# Interface mutations in a minibinder against citrate lyase holo-[acyl-carrier protein] synthase

The target is citrate lyase holo-[acyl-carrier protein] synthase from Eubacteriales. Its site combines a helix bearing exposed leucines and acidic residues, a short loop, and a region offering tryptophan and arginine side chains. The binder has 68 residues in three helices. All structures and binding outcomes here are computational predictions, and none comes from an assay.

Target sequence: MLLGQEVSLEQMLDCREQRAAIQARYQSKHHLPVLSFCLNIPGPIKTSPEIQRLFFDGQKEIAAVLQSTDCIILEETEIHKPTGDEWILCIRQDAELLKEQTSAIEERHPLGRLFDIDIIGTDGQKLSRGSARKCLICGADVWECARARKHTVEKMQQKIGQMLTQYFAR

Starting binder: FRIIPLKTLYILLAKLGEKDPIIQEALEAFEYFMAIGLSEEEINELIYKFFKDNGEMHKLEAIYEAAQ

Here is the predicted structure of the unmutated complex.
């Protein structure tokens, strides 16, 4: 069981709108790509001490990539609210390179399926991943699993709790 | 498919779903996708596939036009 505040659908929609507004402001101001990082957590609890620890681990992975590729951060915002943890960066670097490197983080990290690392190009459009991610429960493409509504929110929450427990026990 | 802001997509699905059972069904699917924590890109693609599979792409195109 994850411990944290429950949030509503409307609260989540509002936080995604705020995120988009920050992204647009950065692009209008700097005319550079934007990296936006959050976690995709099933259920109404979007952050907790454990979830936030994972978020910080994700930030370390991203920071290492940015350092290794000599990226320059022009502006950044961190958000820590009941709707979740977010990190939004405006970065002087080629958007396609950023997408390649951050997609590799999502693929290699043990909990990378929970990472949502978006790159918004200088034209204001998100760069596509190009392929579906895998379902947390069954390993099928997420599109097939979600289309069929194969798993309950409760089952997914249970799985996330198990994954976090195992991750931090290592 | 197009990626439109999720709040915009939700509002349009809710508004148009009052009069259209197919769009109402898409709204219910949207709510499930939000509940299981899918990303904006994932949800937009799933809603696209929903309308494609139902042979109702003209309704999604109207939603895209309204979102501009």
């Amino acid at each position: 069981m994850l411990l944290g505040q429950e949030v509503s659908l409307e609260q989540m929609l509002d936080c995604r709108e705020q995120r988009a507004a920050i992204q647009a402001r950065y692009q209008s101001k700097h005319h550079l790509p934007v990296l936006s990082f959050c976690l995709n957590i099933p259920g109404p609890i979007k952050t907790s001490p454990e979830i936030q620890r994972l978020f910080f681990d994700g930030q370390k992975e991203i920071a290492a990539v940015l350092q290794s590729t000599d990226c320059i951060i022009l502006e950044e915002t961190e958000i820590h609210k009941p709707t979740g943890d977010e990190w939004i960066l405006c970065i002087r670097q080629d958007a396609e390179l950023l997408k390649e490197q951050t997609s590799a983080i999502e693929e290699r990290h043990p909990l990378g399926r929970l990472f949502d690392i978006d790159i918004i190009g200088t034209d204001g459009q998100k760069l596509s991943r190009g392929s579906a991610r895998k379902c947390l429960i069954c390993g099928a493409d997420v599109w097939e699993c979600a289309r069929a509504r194969k798993h309950t929110v409760e089952k997914m929450q249970q799985k996330i709790g198990q994954m976090l427990t195992q991750y931090f026990a290592r | 498919f197009r990626i439109i802001p999720l709040k915009t997509l939700y509002i349009l699905l809710a508004k148009l779903g009052e009069k259209d059972p197919i769009i109402q069904e898409a709204l219910e699917a949207f709510e499930y996708f939000m509940a299981i924590g899918l990303s904006e890109e994932e949800i937009n693609e799933l809603i696209y596939k929903f309308f494609k599979d139902n042979g109702e792409m003209h309704k999604l195109e109207a939603i895209y036009e309204a979102a501009q």

Each round mutates the template, meaning the best design so far, and is compared with it.

## Tyr32Glu

According to the structural model, Tyr32Glu leaves binding about the same, and the template stands. On helix 2, glutamate gives up tyrosine's hydrogen bond to the backbone of target His151 but forms a salt bridge with Arg149, plausibly an even trade.

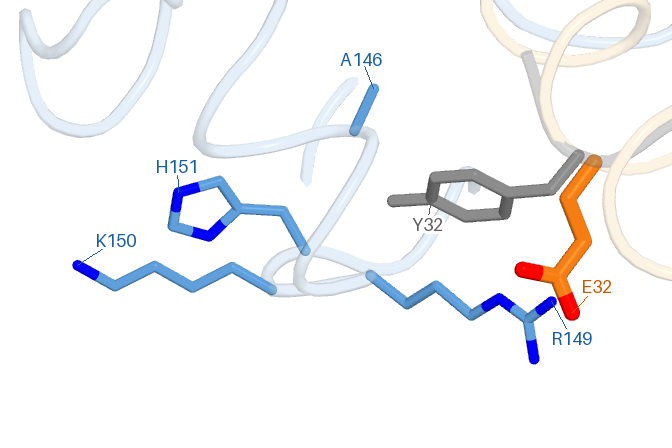
Tyr32Glu beside target Arg149 and His151, with the old side chain gray, the new one orange and target residues blue. Dashes in these pictures mark polar contacts in a single prediction; the description keeps to bonds found in a majority of the models.

## Phe30Val

With Phe30Val, binding is expected to decrease relative to the template. Phenylalanine reaches from helix 2 to target Leu13, whereas valine makes no lasting contact and is probably too short to cover this hydrophobic patch.

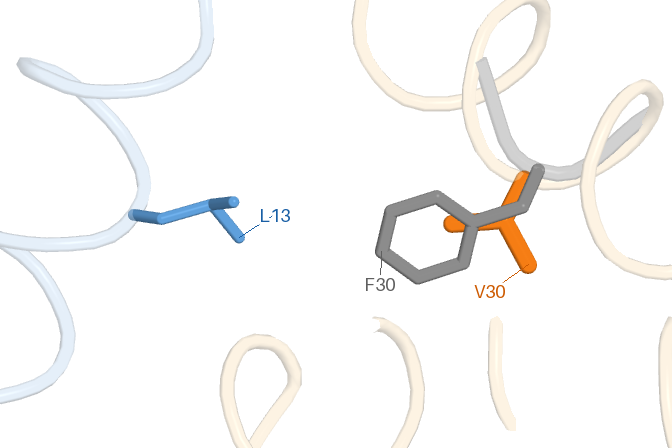
Phe30Val beside target Leu13.

## Tyr10Ile and Tyr32Gln

For the Tyr10Ile and Tyr32Gln variant, predicted binding strength shrinks sharply. On helix 1, isoleucine keeps target Leu9 but loses Leu13, while glutamine only grazes target Arg149 and lacks the His151 hydrogen bond. Either loss could contribute.

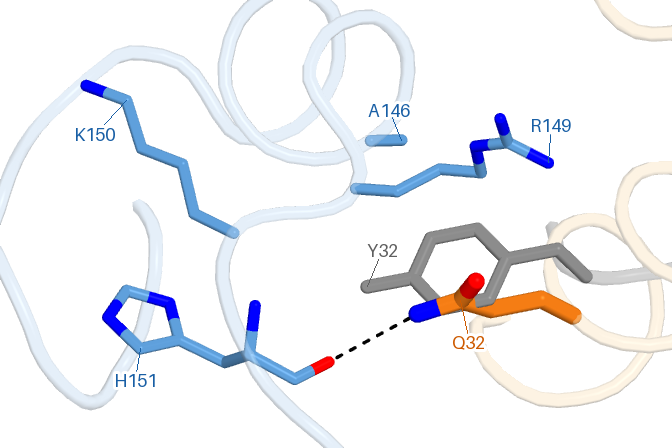
Tyr32Gln beside target Arg149 and His151.

## Tyr32Glu and Phe33Val

Applied together, Tyr32Glu and Phe33Val are predicted to be highly detrimental. Glutamate again pairs with target Arg149 and is neutral alone, which implicates valine. It scarcely reaches target Ala146, against which the phenylalanine rests.

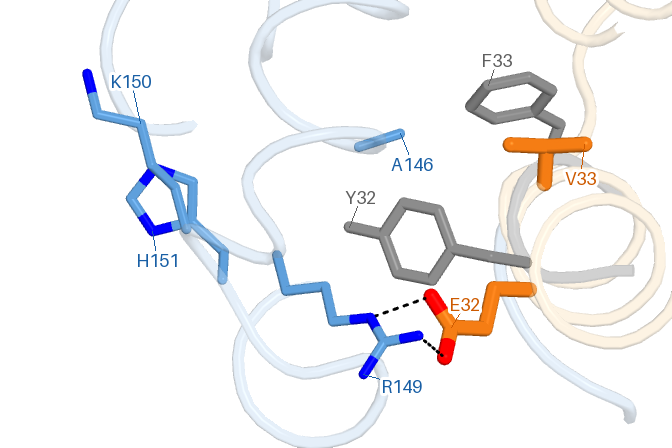
Tyr32Glu and Phe33Val near target Ala146 and Arg149.

## Glu40Phe

In the Glu40Phe variant, modelled recognition of the target is better, and this becomes the template. The helix 3 position loses its salt bridge to target Lys126, and the ring only brushes Arg16, so local contacts do not explain the gain. Elsewhere, binder Glu25 and Ala29 engage target Arg149 while binder Lys7 and Phe30 loosen from target Leu13, suggesting a small shift in seating.

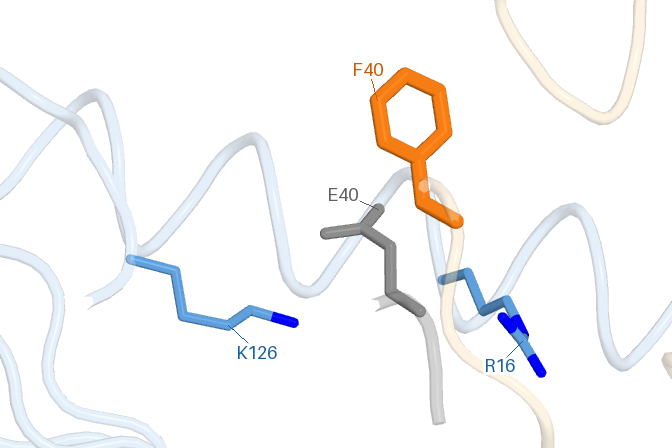
Glu40Phe with target Arg16 and Lys126.

## Ala35Glu

If Ala35Glu is introduced, the target is predicted to find the binder a looser partner. This helix 2 residue keeps its backbone hydrogen bond to target Gly43 and adds contact with Val153. Placing a carboxylate against that nonpolar side chain may cost more than the contact returns.

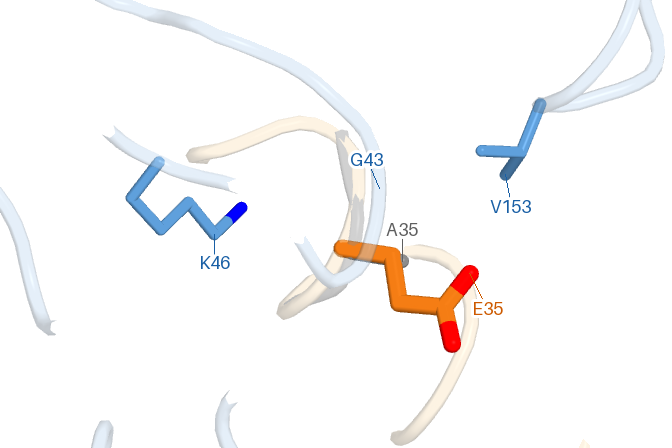
Ala35Glu among target Gly43, Lys46 and Val153.

## Leu38Lys and Asp53Glu

The model indicates that Leu38Lys with Asp53Glu greatly decreases binding. In the loop after helix 2, lysine retains the backbone hydrogen bond to target Arg16 but loses leucine's contact with Ala146. On helix 3, glutamate preserves the salt bridge to target Arg147. Lost hydrophobic contact is a plausible cause, though neither mutation is tested alone.

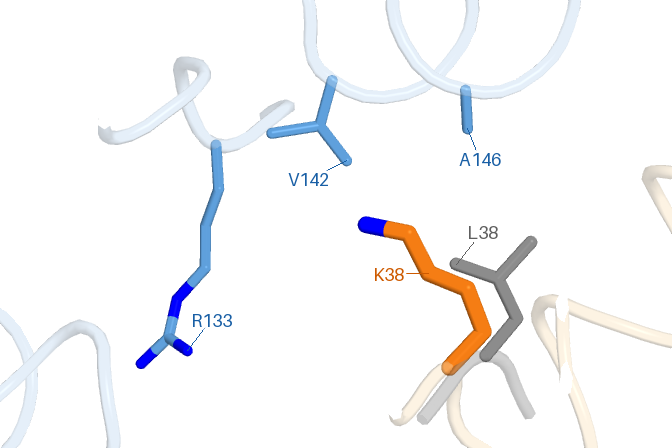
Leu38Lys near target Arg133, Val142 and Ala146.

## Glu25Asp and Ala35Phe

With Glu25Asp and Ala35Phe, binding is expected to stay level, so neither is kept. The shorter aspartate on helix 2 loses the salt bridge to target Arg149, while phenylalanine adds contacts with target Leu9, Met12, Gly43 and Pro44. The effects may cancel.

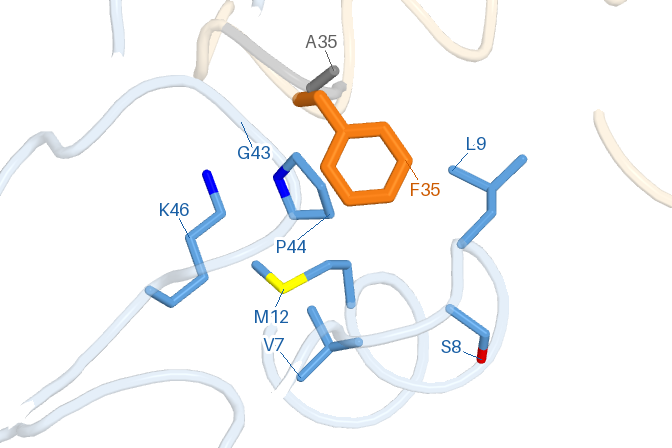
Ala35Phe among target Leu9, Met12, Gly43 and Pro44.

## Tyr10Arg and Ala35Ser

For Tyr10Arg with Ala35Ser, computed binding strength falls. Arginine keeps tyrosine's contacts with target Leu9 and Leu13 and adds a salt bridge to Glu10. Serine retains the backbone bond to target Gly43 and gains one to Lys46. These contacts leave the decline unexplained.

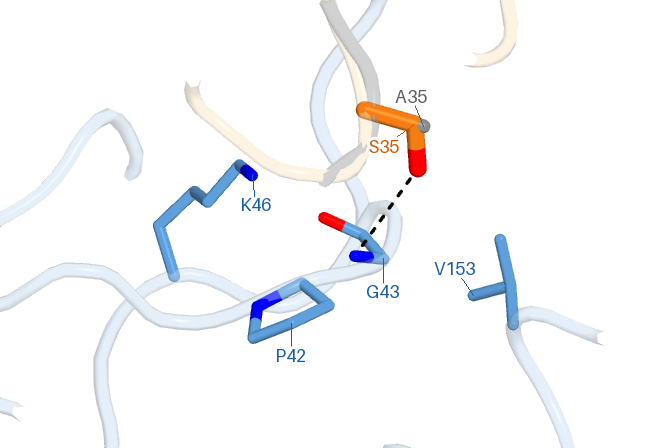
Ala35Ser near target Gly43 and Lys46.

## Glu28Arg and Glu45Leu

Together, Glu28Arg and Glu45Leu are predicted to be neutral, and the template is unchanged. Position 28 on helix 2 only skims target Arg149 with either charge. On helix 3, leucine drops glutamate's contact with target Trp143, which appears dispensable here.

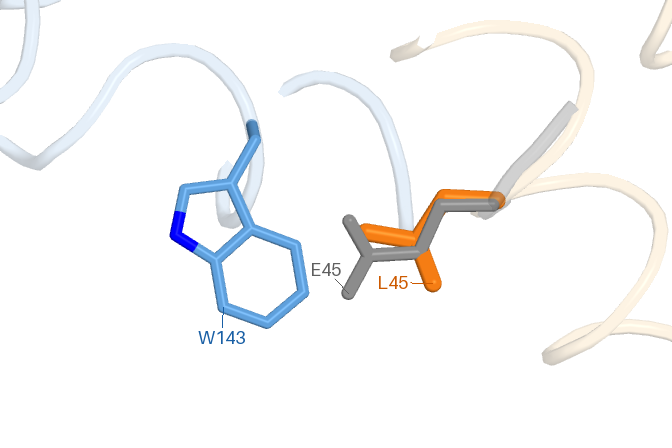
Glu45Leu beside target Trp143.

## Glu45Tyr and Lys49Arg

In the Glu45Tyr and Lys49Arg variant, predicted recognition is poorer. Both original helix 3 residues lie against target Trp143. Tyrosine maintains that contact, but arginine does not, a loss that may outweigh removing lysine's charge from beside target Arg147.

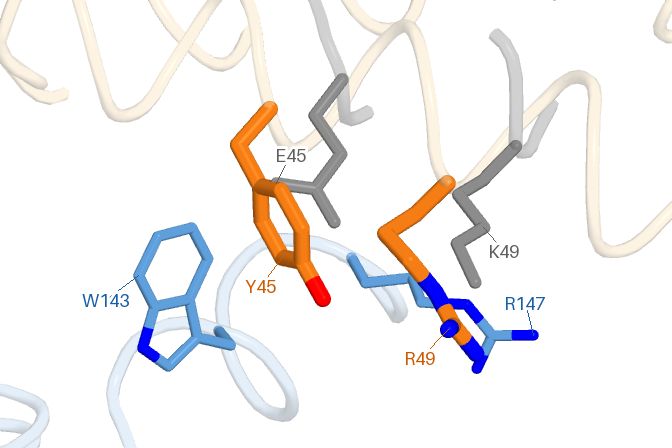
Glu45Tyr and Lys49Arg with target Trp143 and Arg147.

## Glu25Tyr and Gly37Trp

Introducing Glu25Tyr and Gly37Trp is expected to make the binder a far looser partner. Tyrosine forfeits the salt bridge to target Arg149. Tryptophan reaches target Asn40, Pro42, Met156 and nearby hydrophobic residues, where glycine makes little contact. The added bulk may strain a binder loop that relies on glycine's flexibility, although the pairing leaves this uncertain.

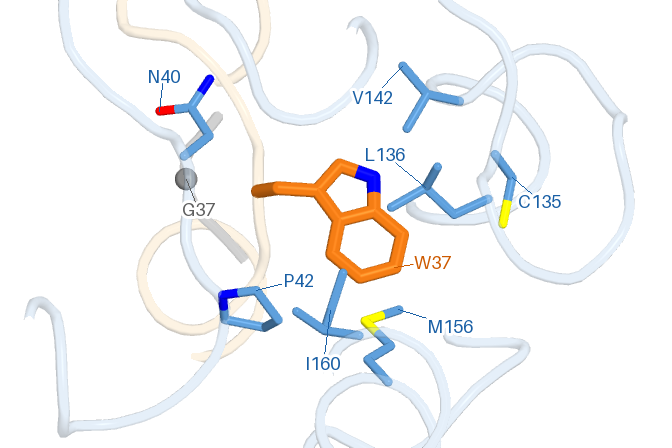
Gly37Trp among target Asn40, Pro42, Leu136, Met156 and Ile160.

## Glu25Gln and Leu38Tyr

According to the model, Glu25Gln with Leu38Tyr decreases binding substantially. Uncharged glutamine cannot keep the salt bridge to target Arg149. Tyrosine preserves leucine's contacts and adds target Val142, but binder Ile36 shifts from target Ala146 to Val153, perhaps reflecting crowding around the loop.

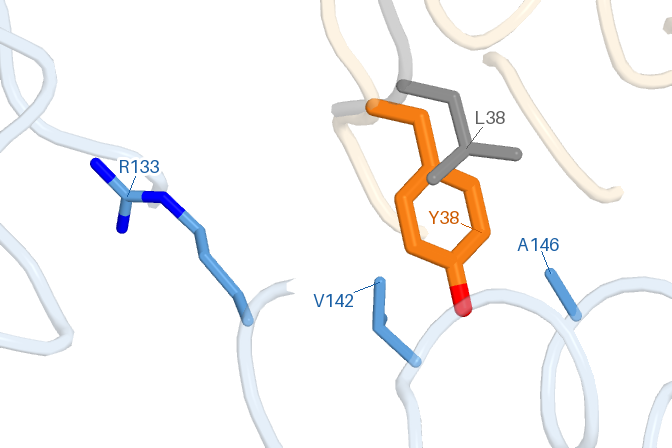
Leu38Tyr near target Val142 and Ala146.

## Ala14Lys and Lys49Val

With Ala14Lys and Lys49Val, binding is expected to increase, and both enter the template. On helix 1, the new lysine just reaches target Glu10, where alanine has no stable contact. Valine sits against target Trp143 and Arg147 and removes a positive charge beside that arginine. Relief of repulsion is a reasonable explanation, though the mutations are not separated.

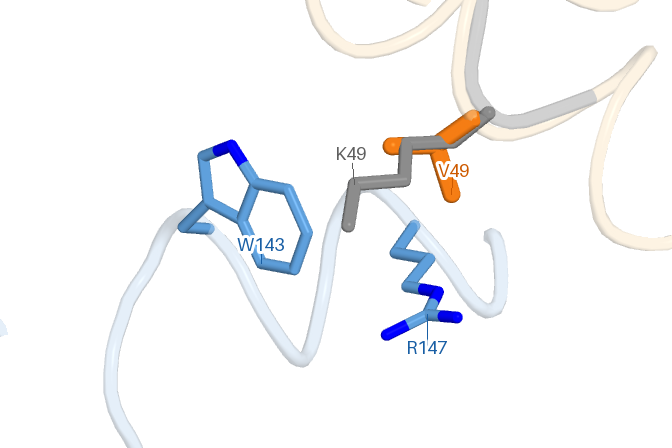
Lys49Val beside target Trp143 and Arg147.

## Ile36Gln and Asp53Glu

For Ile36Gln with Asp53Glu, predicted binding strength drops steeply. Isoleucine at the end of helix 2 rests on target Met156, whereas polar glutamine makes only glancing contacts. Glutamate keeps the salt bridge to target Arg147, yet both variants containing it fare much worse, so it may share responsibility.

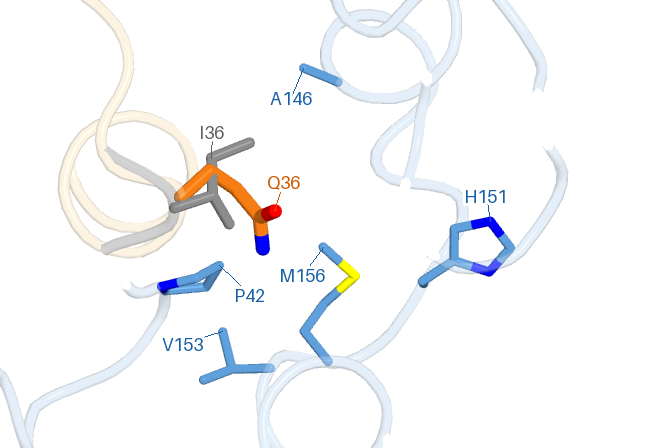
Ile36Gln among target Pro42, His151, Val153 and Met156.

## Ala29Phe

Applied to this binder, Ala29Phe is predicted to be neutral and is not retained. Either side chain on helix 2 meets target Arg149. Binder Tyr32 gains contact with target Ala146, possibly offsetting the loss of binder Glu25's salt bridge.

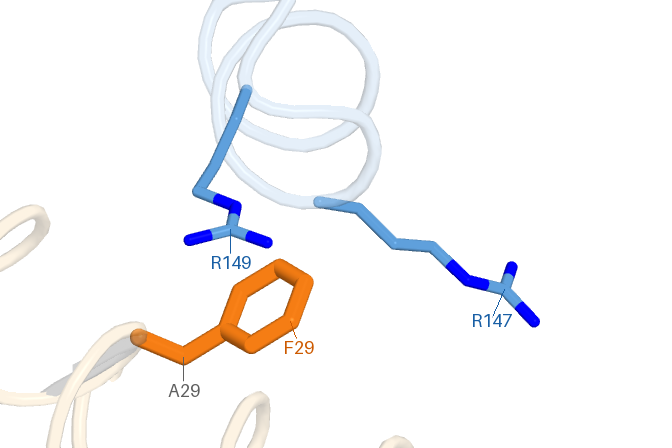
Ala29Phe near target Arg147 and Arg149.

## Phe33Met and Glu42Trp

In the Phe33Met and Glu42Trp variant, modelled recognition is about unchanged, and the template stays. Methionine loses contact with target Ala146. On helix 3, tryptophan exchanges a salt bridge to target Arg133 for nonpolar contact with Val142 and Trp143, which may compensate.

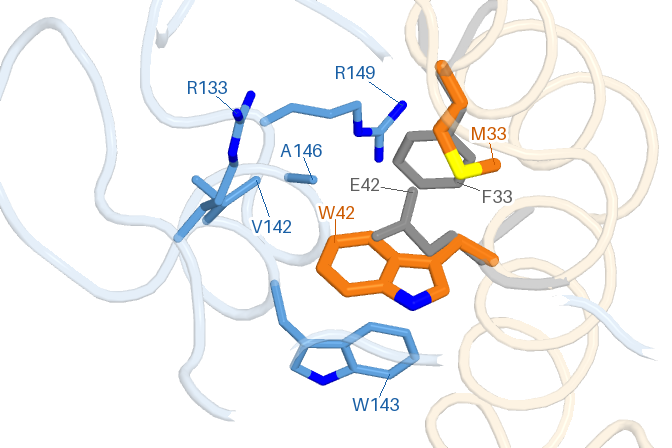
Phe33Met and Glu42Trp with target Arg133, Val142, Trp143 and Ala146.

## Phe30Leu

If Phe30Leu is introduced, the target is expected to find the binder a much looser partner. Phenylalanine only lightly contacts target Leu9 and Leu13 in this template, and leucine holds neither. Binder Val49 also loses target Trp143. The penalty exceeds what these changes suggest, so the ring may help position the binder's helices.

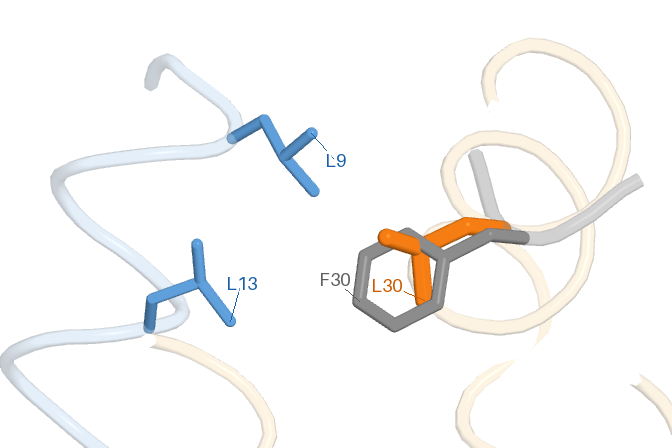
Phe30Leu beside target Leu9 and Leu13.

## Lys7Arg and Phe30Tyr

The model indicates that Lys7Arg with Phe30Tyr increases binding, and both are kept. On helix 1, arginine retains lysine's salt bridge to target Asp14, adds one to Glu17 and lies along Leu13. Tyrosine preserves the aromatic ring and settles against target Leu9. Either or both may supply the gain.

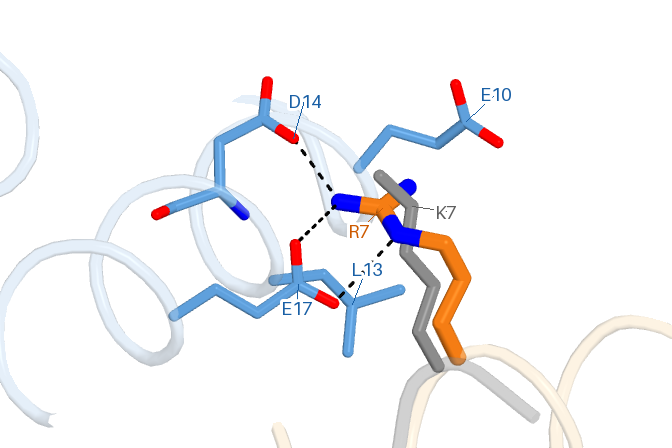
Lys7Arg with target Leu13, Asp14 and Glu17.

## The design with Lys7Arg, Ala14Lys, Phe30Tyr, Glu40Phe and Lys49Val

The best design overall carries these five mutations. It is predicted to bind far better than the starting binder, and its interface is modelled with confidence.

Final binder: FRIIPLRTLYILLKKLGEKDPIIQEALEAYEYFMAIGLSFEEINELIYVFFKDNGEMHKLEAIYEAAQ

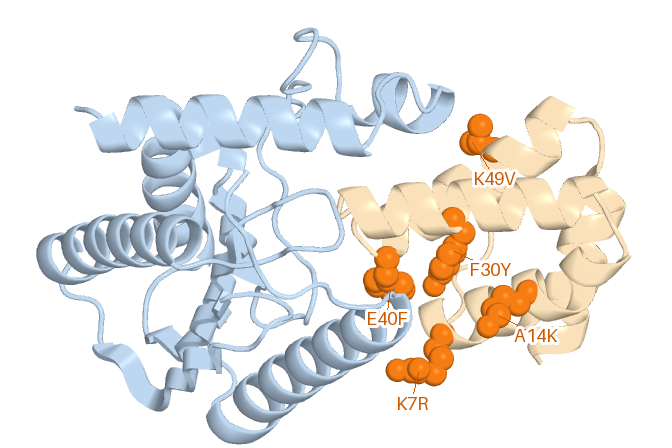
The final complex, with the target pale blue, the binder pale orange and side chains that differ from the start as orange spheres.

## What the predictions favor

Against the target helix bearing Leu9 and Leu13, the predictions favor an aromatic residue at binder position 30, alongside Tyr10 and Met34. Binder Arg7 complements the neighboring acids, target Asp14 and Glu17.

In the center, binder positions 35 and 38 form backbone hydrogen bonds to target Gly43, Lys46 and Arg16. The preferred designs keep a large hydrophobic residue at binder position 33, an uncharged one at 35, and the Ile36, Gly37 and Leu38 turn. Phenylalanine is favored over glutamate at 40, for unclear reasons.

Around target Trp143, Arg147 and Arg149, the predictions favor nonpolar binder residues at 46 and 49, with Glu25 and Asp53 supplying opposite charge to the arginines. They argue against aliphatic replacements at binder position 30, valine at 33 and glutamate at 35. With less certainty, because the evidence comes from paired mutations, they also disfavor positive charge at 49 and polar or bulky substitutions at 36 to 38.